The surface this binder covered was a patch of strands and loops, with a little helix, on a GreA/GreB family elongation factor from Cytophagales. The binder was a nanobody of 113 residues, numbered here sequentially along its chain, as is the target. None of these designs was made or tested, and every structure and binding outcome was computed.

The target sequence was: MMTTGQKRIVTLEDYNRLMQLIEPLRVKREMPLHVEHLLARLGNAELVDQQEVGKNIITMNTKMLLKNLSNGREAQITLAYPKEANHLNSRISIFSDIGVSLLGSKRGEVVTWQTPVGQGQFCVEEVLYQPEAAKEFQL

The starting nanobody was: QVQLQESGGGLVQPGGSLRLSCAASGTFFGAIFTGWYRQAPGKERELVASIDSDGDAMYAESVEGRFTISRDNVKNTLYLQMNSLKPEDTAMYYCRDPSAGSWGQGTQVTVSS

Modelled complex:
């Protein structure tokens, strides 16, 4: 079942840092659509302390295994801040449809985004590394 | 696993152009991102260019302004247009997405006078 309209869980640290990155774009009216979607999700998010976030929540800098439900193929990616995005290491920018779809989801959740051949459906199969679970705060 | 087949390499003089192609079979392509990589003898593979599902491209600093990545959704094909080629661009070129298992054979690009 696809989860829609559900609150996403975002740490206070990630929220504050993301808002600081978004605010200049909003003031200058230079926001791409996916950044507008991110802002809306952050405004509706359940905010939690980074020391209290569940280990299965996709936070910033979390590495995960995604399973494409249409063909069963798996990919490992990391959700990254824009300046740290790097496709060589599969680090996907939060400023993308993919990144916005992943932030605050949890293991077992199905997330979707548009692809060149239609809507893709992906299961967050595993959380491979979450900074908060590894007690690596202030990343 | 998606099977990707590279083609379009060859021998070209400095300043020349080549267009590389990557045909995908079996399943959809570029749902997360896809890209071109290269490996020169004795060096590690490096990302040359990538394009995400939104169509946003990233380029290695060494090729920015000279190379253009694109894709054709009807043909399920990824392209790399390489202009103003330099001897330093000589390498085996590969295409790949995040779900790829092993690397393919690649296509050789050789830039020499």
């Amino acid at each position: 079942m696809m989860t829609t309209g559900q609150k996403r869980i975002v740490t206070l640290e990630d929220y504050n840092r993301l808002m600081q990155l978004i605010e200049p774009l909003r003031v200058k009216r230079e926001m791409p659509l996916h950044v507008e979607h991110l802002l809306a999700r952050l405004g509706n998010a359940e905010l939690v302390d980074q020391q209290e976030v569940g280990k299965n929540i996709i936070t910033m800098n979390t590495k995960m295994l995604l399973k494409n439900l249409s063909n069963g193929r798996e990919a490992q990616i990391t959700l990254a801040y824009p300046k740290e995005a790097n496709h060589l290491n599969s680090r996907i920018s939060i400023f993308s449809d993919i990144g916005v779809s992943l932030l605050g989801s949890k293991r077992g959740e199905v997330v979707t985004w548009q692809t060149p051949v239609g809507q893709g459906q992906f299961c967050v199969e595993e959380v491979l590394y979450q900074p908060e679970a590894a007690k690596e705060f202030q990343l | 696993q998606v099977q990707l087949q590279e083609s379009g390499g060859g021998l070209v003089q400095p300043g020349g152009s080549l267009r590389l192609s990557c045909a995908a079979s079996g399943t959809f392509f570029g749902a997360i991102f896809t890209g071109w990589y290269r490996q020169a003898p004795g060096k590690e593979r490096e990302l040359v260019a990538s394009i995400d599902s939104d169509g946003d491209a990233m380029y290695a600093e060494s090729v920015e302004g000279r190379f253009t990545i694109s894709r054709d959704n009807v043909k399920n094909t990824l392209y790399l247009q390489m202009n103003s080629l330099k001897p330093e661009d000589t390498a085996m070129y590969y295409c790949r997405d995040p779900s790829a298992g092993s690397w393919g054979q690649g296509t050789q690009v050789t830039v020499s006078s």

In the starting model, the binder's CDR1 lay across the target's Ile77, Ile92, Ile98 and Phe122. CDR2 and the framework met the target's loop at His87 and Leu88, and CDR3 reached its Arg73. Each step was made on the working design, the best so far, and compared with it. Replacements always refer to binder residues.

We began with Phe28Ile + Ile32Leu + Ser99Gln, and the predicted verdict was a badly impaired binder. In CDR1, Phe28 had rested on the target's Val117, and Ile32 against its Ile77, Ile92 and Ile98. In CDR3, Ser99 had made a backbone hydrogen bond to the target's Arg73. The variant could not be placed reliably, so no one replacement could be blamed.

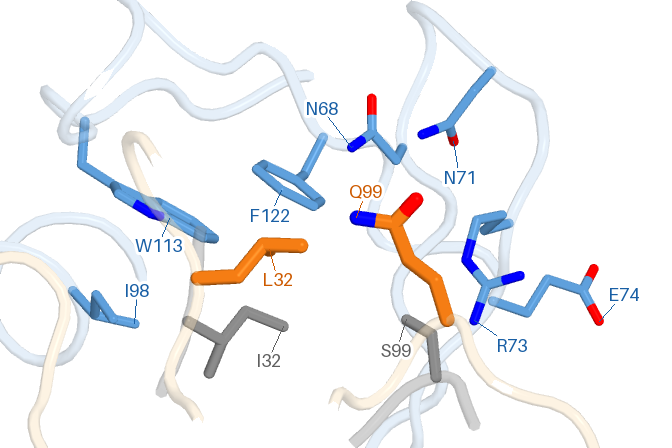
Ile32Leu and Ser99Gln overlaid on the earlier pose near the target's Arg73, Ile98 and Phe122, with old side chains gray, new ones orange and target residues blue. Each close-up shows one of several predicted models, with close polar atoms joined by dashes; only those that persist from model to model count as bonds in the text.

In the model, Phe33Gln + Ser53Ile + Ser99Gln appeared to leave the binder far worse at binding, with no dependable pose. The Phe33 ring had lain against the target's His87, Ser90 and Ile92, while Ser53 in CDR2 only grazed the target. Trading that ring for a flexible amide may have cost packing, though Ser99Gln was also common to both steps so far.

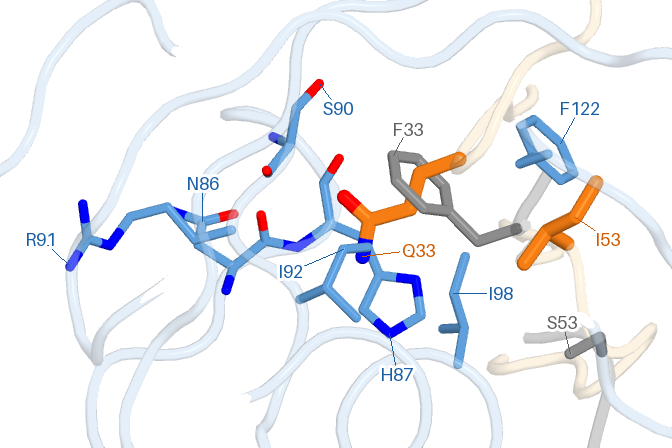
Phe33Gln and Ser53Ile, with the target's His87, Ser90, Ile92 and Ile98.

Here is what Ala31Asp + Phe33Tyr did: it raised predicted affinity. Asp31 kept alanine's backbone hydrogen bond to the target's Trp113 and its contact with Phe122, and added a hydrogen bond to Asn68. Tyr33 preserved the ring's contacts while hydrogen bonding to the target's Ser90 and His87 backbone. The binder's Pro98 also settled against the target's Ala75. Both replacements seemed to find polar partners beside existing packing, and they entered the working design together.

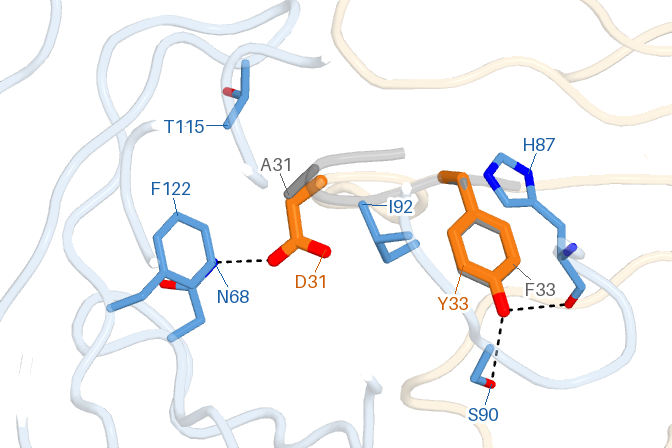
Ala31Asp and Phe33Tyr, with the target's Asn68, His87, Ser90 and Phe122.

Against that new working design, Asp31Lys + Tyr33Phe was predicted to bind far worse. It removed the hydroxyl that had reached the target's Ser90 and His87, and swapped the carboxylate beside Asn68 for a long, positive side chain. No trustworthy pose emerged. Since the starting design had accommodated Phe33, lysine was a plausible culprit, but it was not tested alone.

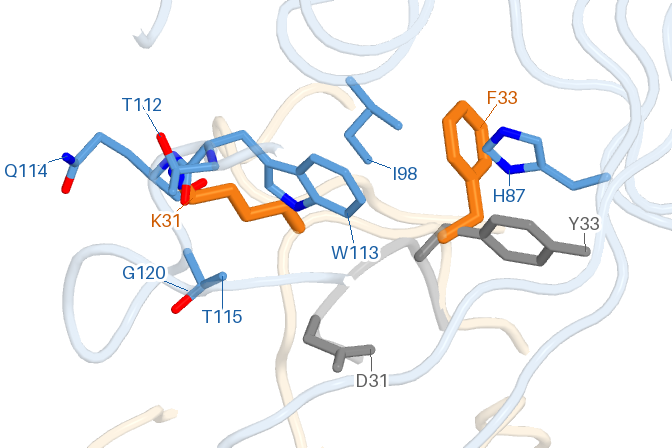
Asp31Lys and Tyr33Phe overlaid on the earlier pose, with the target's His87, Trp113 and Thr115.

The model said Phe28Met + Asp97Glu + Ser99Arg greatly weakened the interface, leaving its geometry uncertain. Phe28 had touched the target's Pro116 and Val117. The binder's Asp97 had formed a salt bridge with the target's Arg73, and Ser99 had sat against that arginine while hydrogen bonding to the Glu74 backbone. Lengthening the acid and adding a positive charge next door may have upset this arrangement.

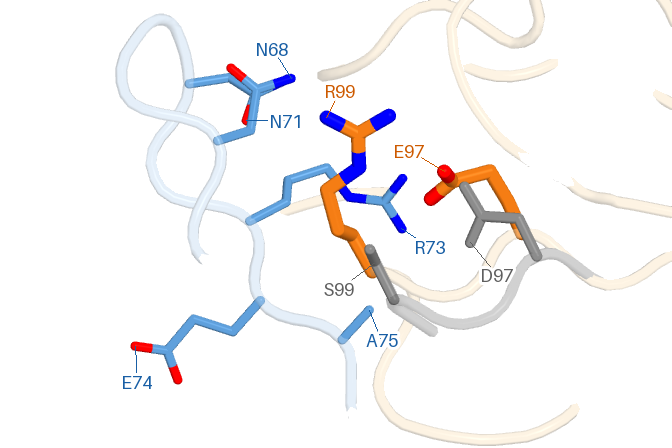
Asp97Glu and Ser99Arg overlaid on the earlier pose, with the target's Arg73, Glu74 and Ala75.

For the binder carrying Phe28Ile + Tyr33Phe + Pro98Gly, predicted association was strongly disfavored relative to the working design. Position 28 lost its ring, position 33 its hydroxyl, and position 98 the proline that had met the target's Ala75. Glycine could also have loosened CDR3, but without a credible pose that remained an inference.

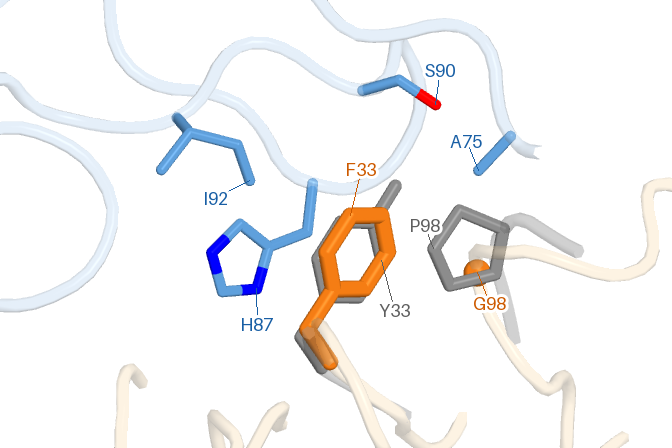
Tyr33Phe and Pro98Gly, with the target's Ala75, His87, Ser90 and Ile92.

Next came Asp52Leu, and the predicted verdict was an improved binder. In CDR2, aspartate had only brushed the target's His87, whereas leucine packed against it. The binder's Ser53 gained contact with the target's Thr115, although Ile32 lost its packing with Ile98 and Asp54 drew back from the target's Asp97. A nonpolar side chain probably suited this spot better than a charge with no partner. Leu52 was carried forward.

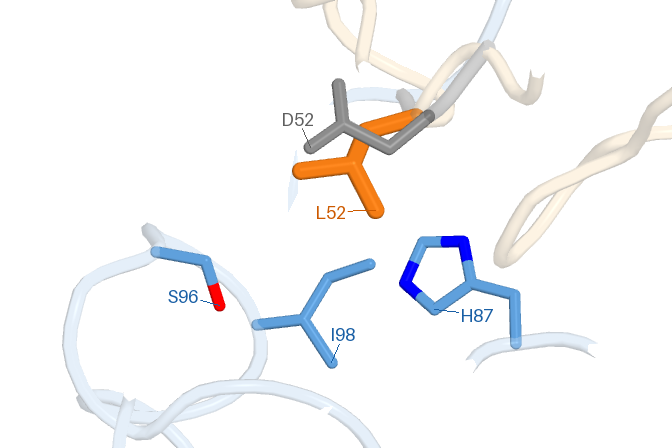
Asp52Leu, with the target's His87, Ser96 and Ile98.

Tyr33Gln + Ser50Val + Ser53Pro appeared to make the modelled binder far worse at binding, and no reliable pose was found. All three old residues had made hydrogen bonds to the target: Tyr33 to Ser90 and the His87 backbone, Ser50 to His87, and Ser53 to the Gln114 backbone. Valine and proline have no hydroxyl to offer, and glutamine lacks tyrosine's ring, so several losses may have compounded.

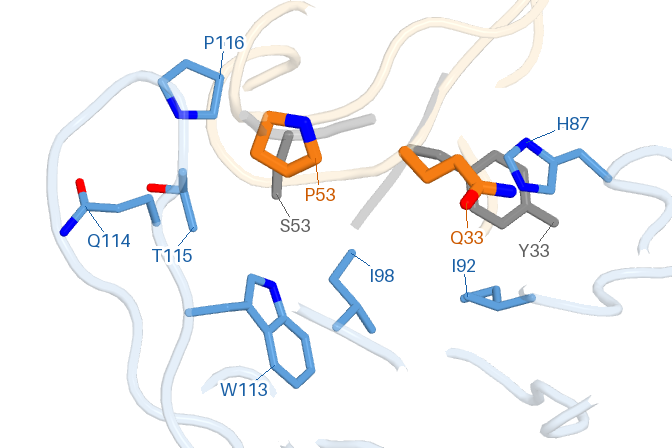
Tyr33Gln and Ser53Pro overlaid on the earlier pose, with the target's His87, Ile92 and Gln114.

As for Phe28Ser + Tyr33Phe, it sharply lowered predicted affinity. Serine offered little to cover the target's Val117, and phenylalanine again gave up the hydrogen bonds to Ser90 and His87. The variant had no convincing placement. Every return to Phe33 so far had fared badly, though always in the company of other replacements.

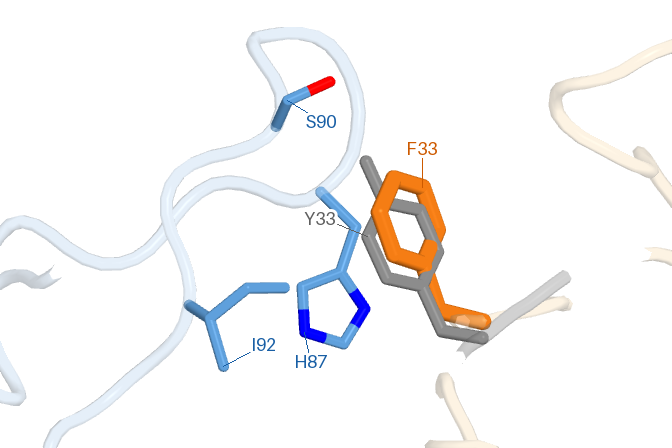
Tyr33Phe, with the target's His87, Ser90 and Ile92.

Compared with the working design, Gly30Ala + Asp54Ser + Asp97Asn was expected to bind far worse. Gly30 in CDR1 had skimmed the target's Pro116, and alanine made no lasting contact. Ser54 removed a like-charge encounter with the target's Asp97 but hardly engaged it. The binder's neutral Asn97 lost the salt bridge to the target's Arg73, which paired with the binder's Asp31 instead. Losing the original bridge seemed the likeliest cost, although it was not isolated.

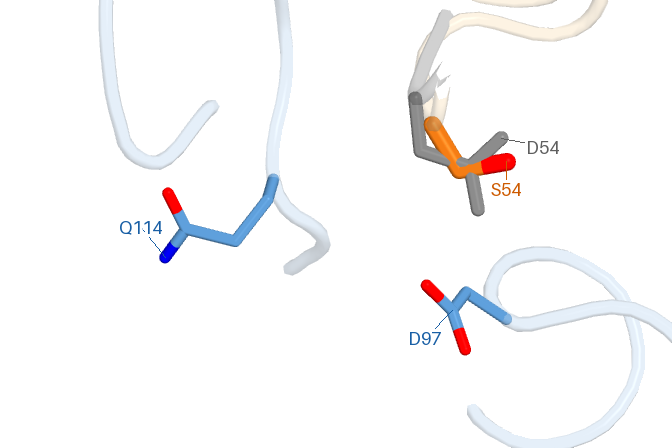
Asp54Ser, with the target's Asp97 and Gln114.

According to the model, Phe28Ile + Asp54His + Asp56Glu strengthened the interface. Ile28 kept the contact with the target's Val117. His54 hydrogen bonded to and lay against the target's Asp97, where two acids had faced each other. Glu56, at a CDR2 position previously without steady contact, just reached the target's His34. The binder's Ile32 regained the target's Ile98, while Ser53 lost its packing with Thr115.

Turning repulsion into a hydrogen bond was the most natural explanation, but the credit belonged to the set, and all three joined the working design. Notably, Phe28Ile had appeared in two poorly ranked combinations, so a replacement could not be judged by its company.

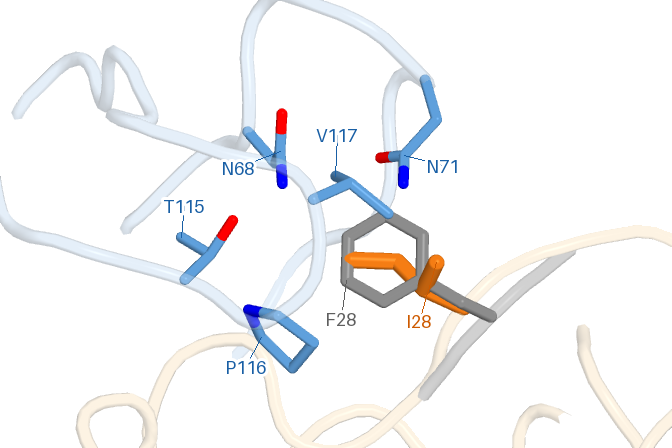
Phe28Ile, with the target's Thr115, Pro116 and Val117.

With Asp31Leu + Pro98Val, the computed association was heavily disfavored, and the pose was unresolved. Leucine could not reproduce the side-chain hydrogen bond from Asp31 to the target's Asn68. Pro98 had by now nestled against the target's Ala75 and Ile77, and valine, though also nonpolar, would not constrain the backbone in the same way. Either change might have been responsible.

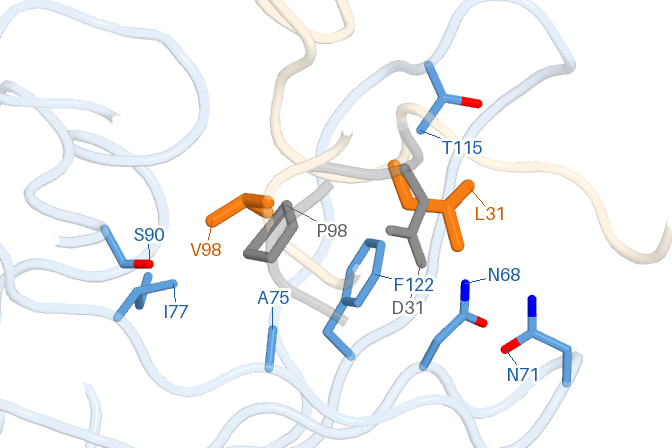
Asp31Leu and Pro98Val, with the target's Asn68, Ala75, Ile77 and Phe122.

For Leu52Val, the predicted verdict was a severely impaired binder. In the working design, Leu52 now only lightly touched the target's His87, Ser96 and Ile98, and valine retained just the touch on His87. Elsewhere, the binder's Ile32 and Pro98 both lost the target's Ile77, and framework Arg71 lost Pro116. The local contacts hardly explained so large a drop; perhaps leucine's extra reach helped seat the whole binder.

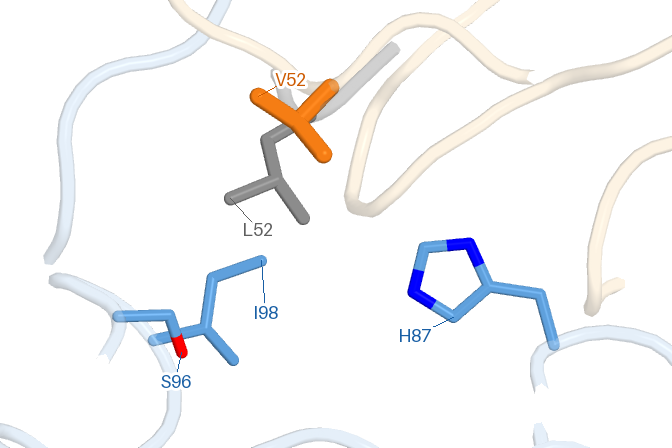
Leu52Val, with the target's His87, Ser96 and Ile98.

In the model, Ala100Glu left the binder about as good at binding as before. This CDR3 alanine had been at the fringe of the target's Arg73, and glutamate formed a salt bridge with it. That arginine already had the binder's Asp97 as a partner, so another acid may have added little beyond the cost of shedding water. The working design kept Ala100.

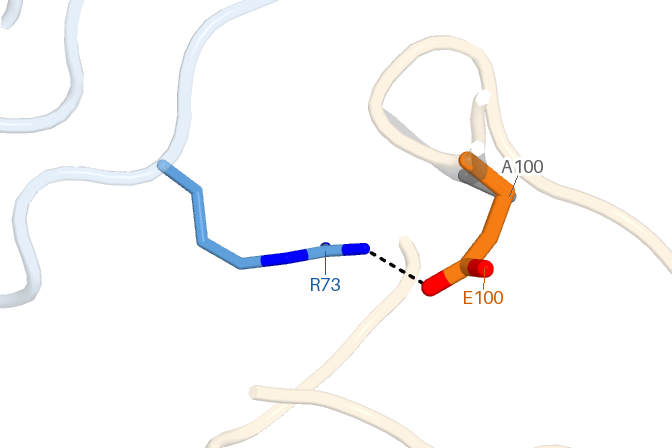
Ala100Glu, with the target's Arg73.

Then Pro98Arg lowered predicted affinity steeply, leaving no dependable pose. Proline had fitted against the target's nonpolar Ala75 and Ile77, and arginine brought bulk and charge to that spot while removing the backbone constraint. This single replacement suggested that proline's compact ring mattered, consistent with the earlier combinations containing glycine or valine.

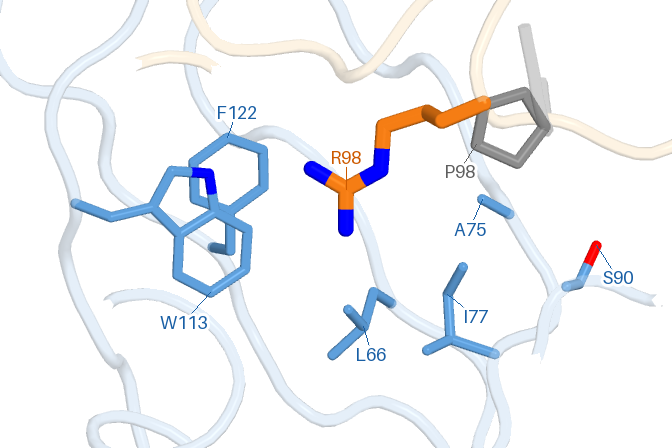
Pro98Arg overlaid on the earlier pose, with the target's Leu66, Ala75 and Ile77.

Relative to the working design, Gly30Val + Ser50Asp was predicted to bind much worse, and could not be positioned with confidence. Gly30 had made only glancing contact with the target's Arg73 and Pro116, but valine may have strained the loop. Ser50 had hydrogen bonded to the target's His87, where a larger, charged aspartate may have fitted poorly. The two effects could not be separated.

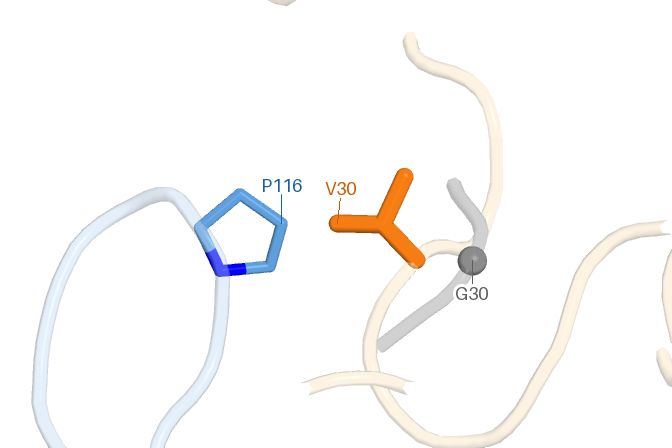
Gly30Val, with the target's Pro116.

The model said Leu52Lys drastically weakened the interface, again without a credible pose. Lysine put a charge where leucine had lain near the target's His87, Ser96 and Ile98, and the nearby target Asp97 evidently did not compensate. With aspartate and valine also faring worse than leucine, the position seemed to want both nonpolar character and sufficient length.

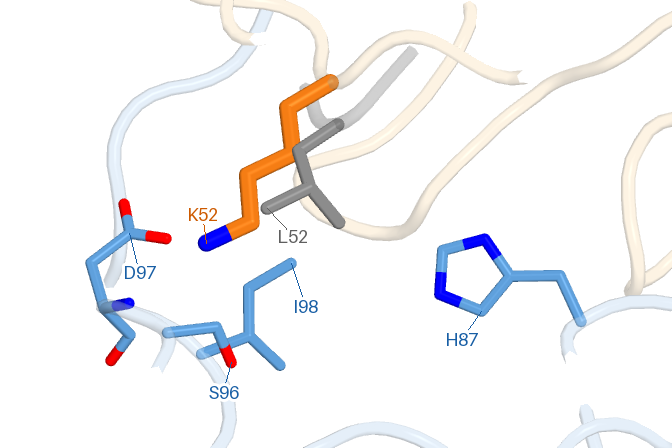
Leu52Lys overlaid on the earlier pose, with the target's His87, Ser96, Asp97 and Ile98.

The best design overall therefore carried Phe28Ile + Ala31Asp + Phe33Tyr + Asp52Leu + Asp54His + Asp56Glu. It was predicted to bind far better than the start, with a confidently modelled interface.

Its sequence was: QVQLQESGGGLVQPGGSLRLSCAASGTIFGDIYTGWYRQAPGKERELVASILSHGEAMYAESVEGRFTISRDNVKNTLYLQMNSLKPEDTAMYYCRDPSAGSWGQGTQVTVSS

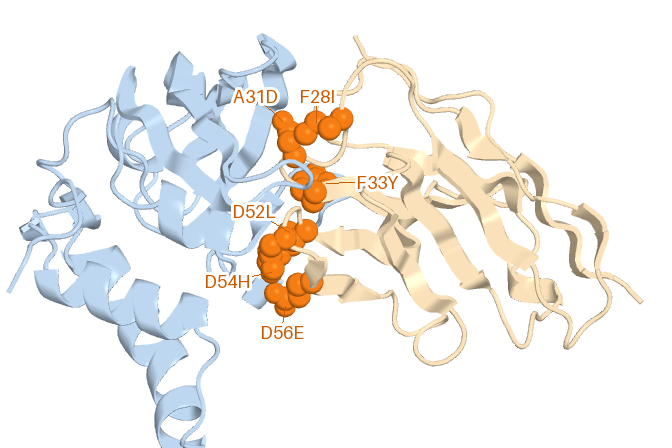
The final complex, with the target pale blue, the binder pale orange and side chains that differ from the start as orange spheres.

So what did this target want? The predictions favored nonpolar packing bordered by well-placed hydrogen bonds. In the binder's CDR1, that meant a hydrophobic residue at 28 for the target's Val117, aspartate at 31 for Asn68, isoleucine at 32 for Ile77 and Ile98, and tyrosine at 33 for His87, Ser90 and Ile92. In CDR2, they favored small hydroxyls at 50 and 53, leucine at 52, and histidine at 54 facing the target's Asp97. In CDR3, they favored the binder's Asp97 and Ser99 around the target's Arg73, with Pro98 against Ala75 and Ile77. The framework's Tyr37 and Trp103 covered the target's Leu88.

The clearest things to avoid, each tested alone, were a charged or shorter side chain at binder position 52 and arginine at 98, while an extra acid at 100 brought no clear predicted gain. More tentatively, because the evidence came from combinations, the predictions argued against enlarging Gly30, stripping Tyr33 of its ring or hydroxyl, or disturbing the salt bridge to the target's Arg73.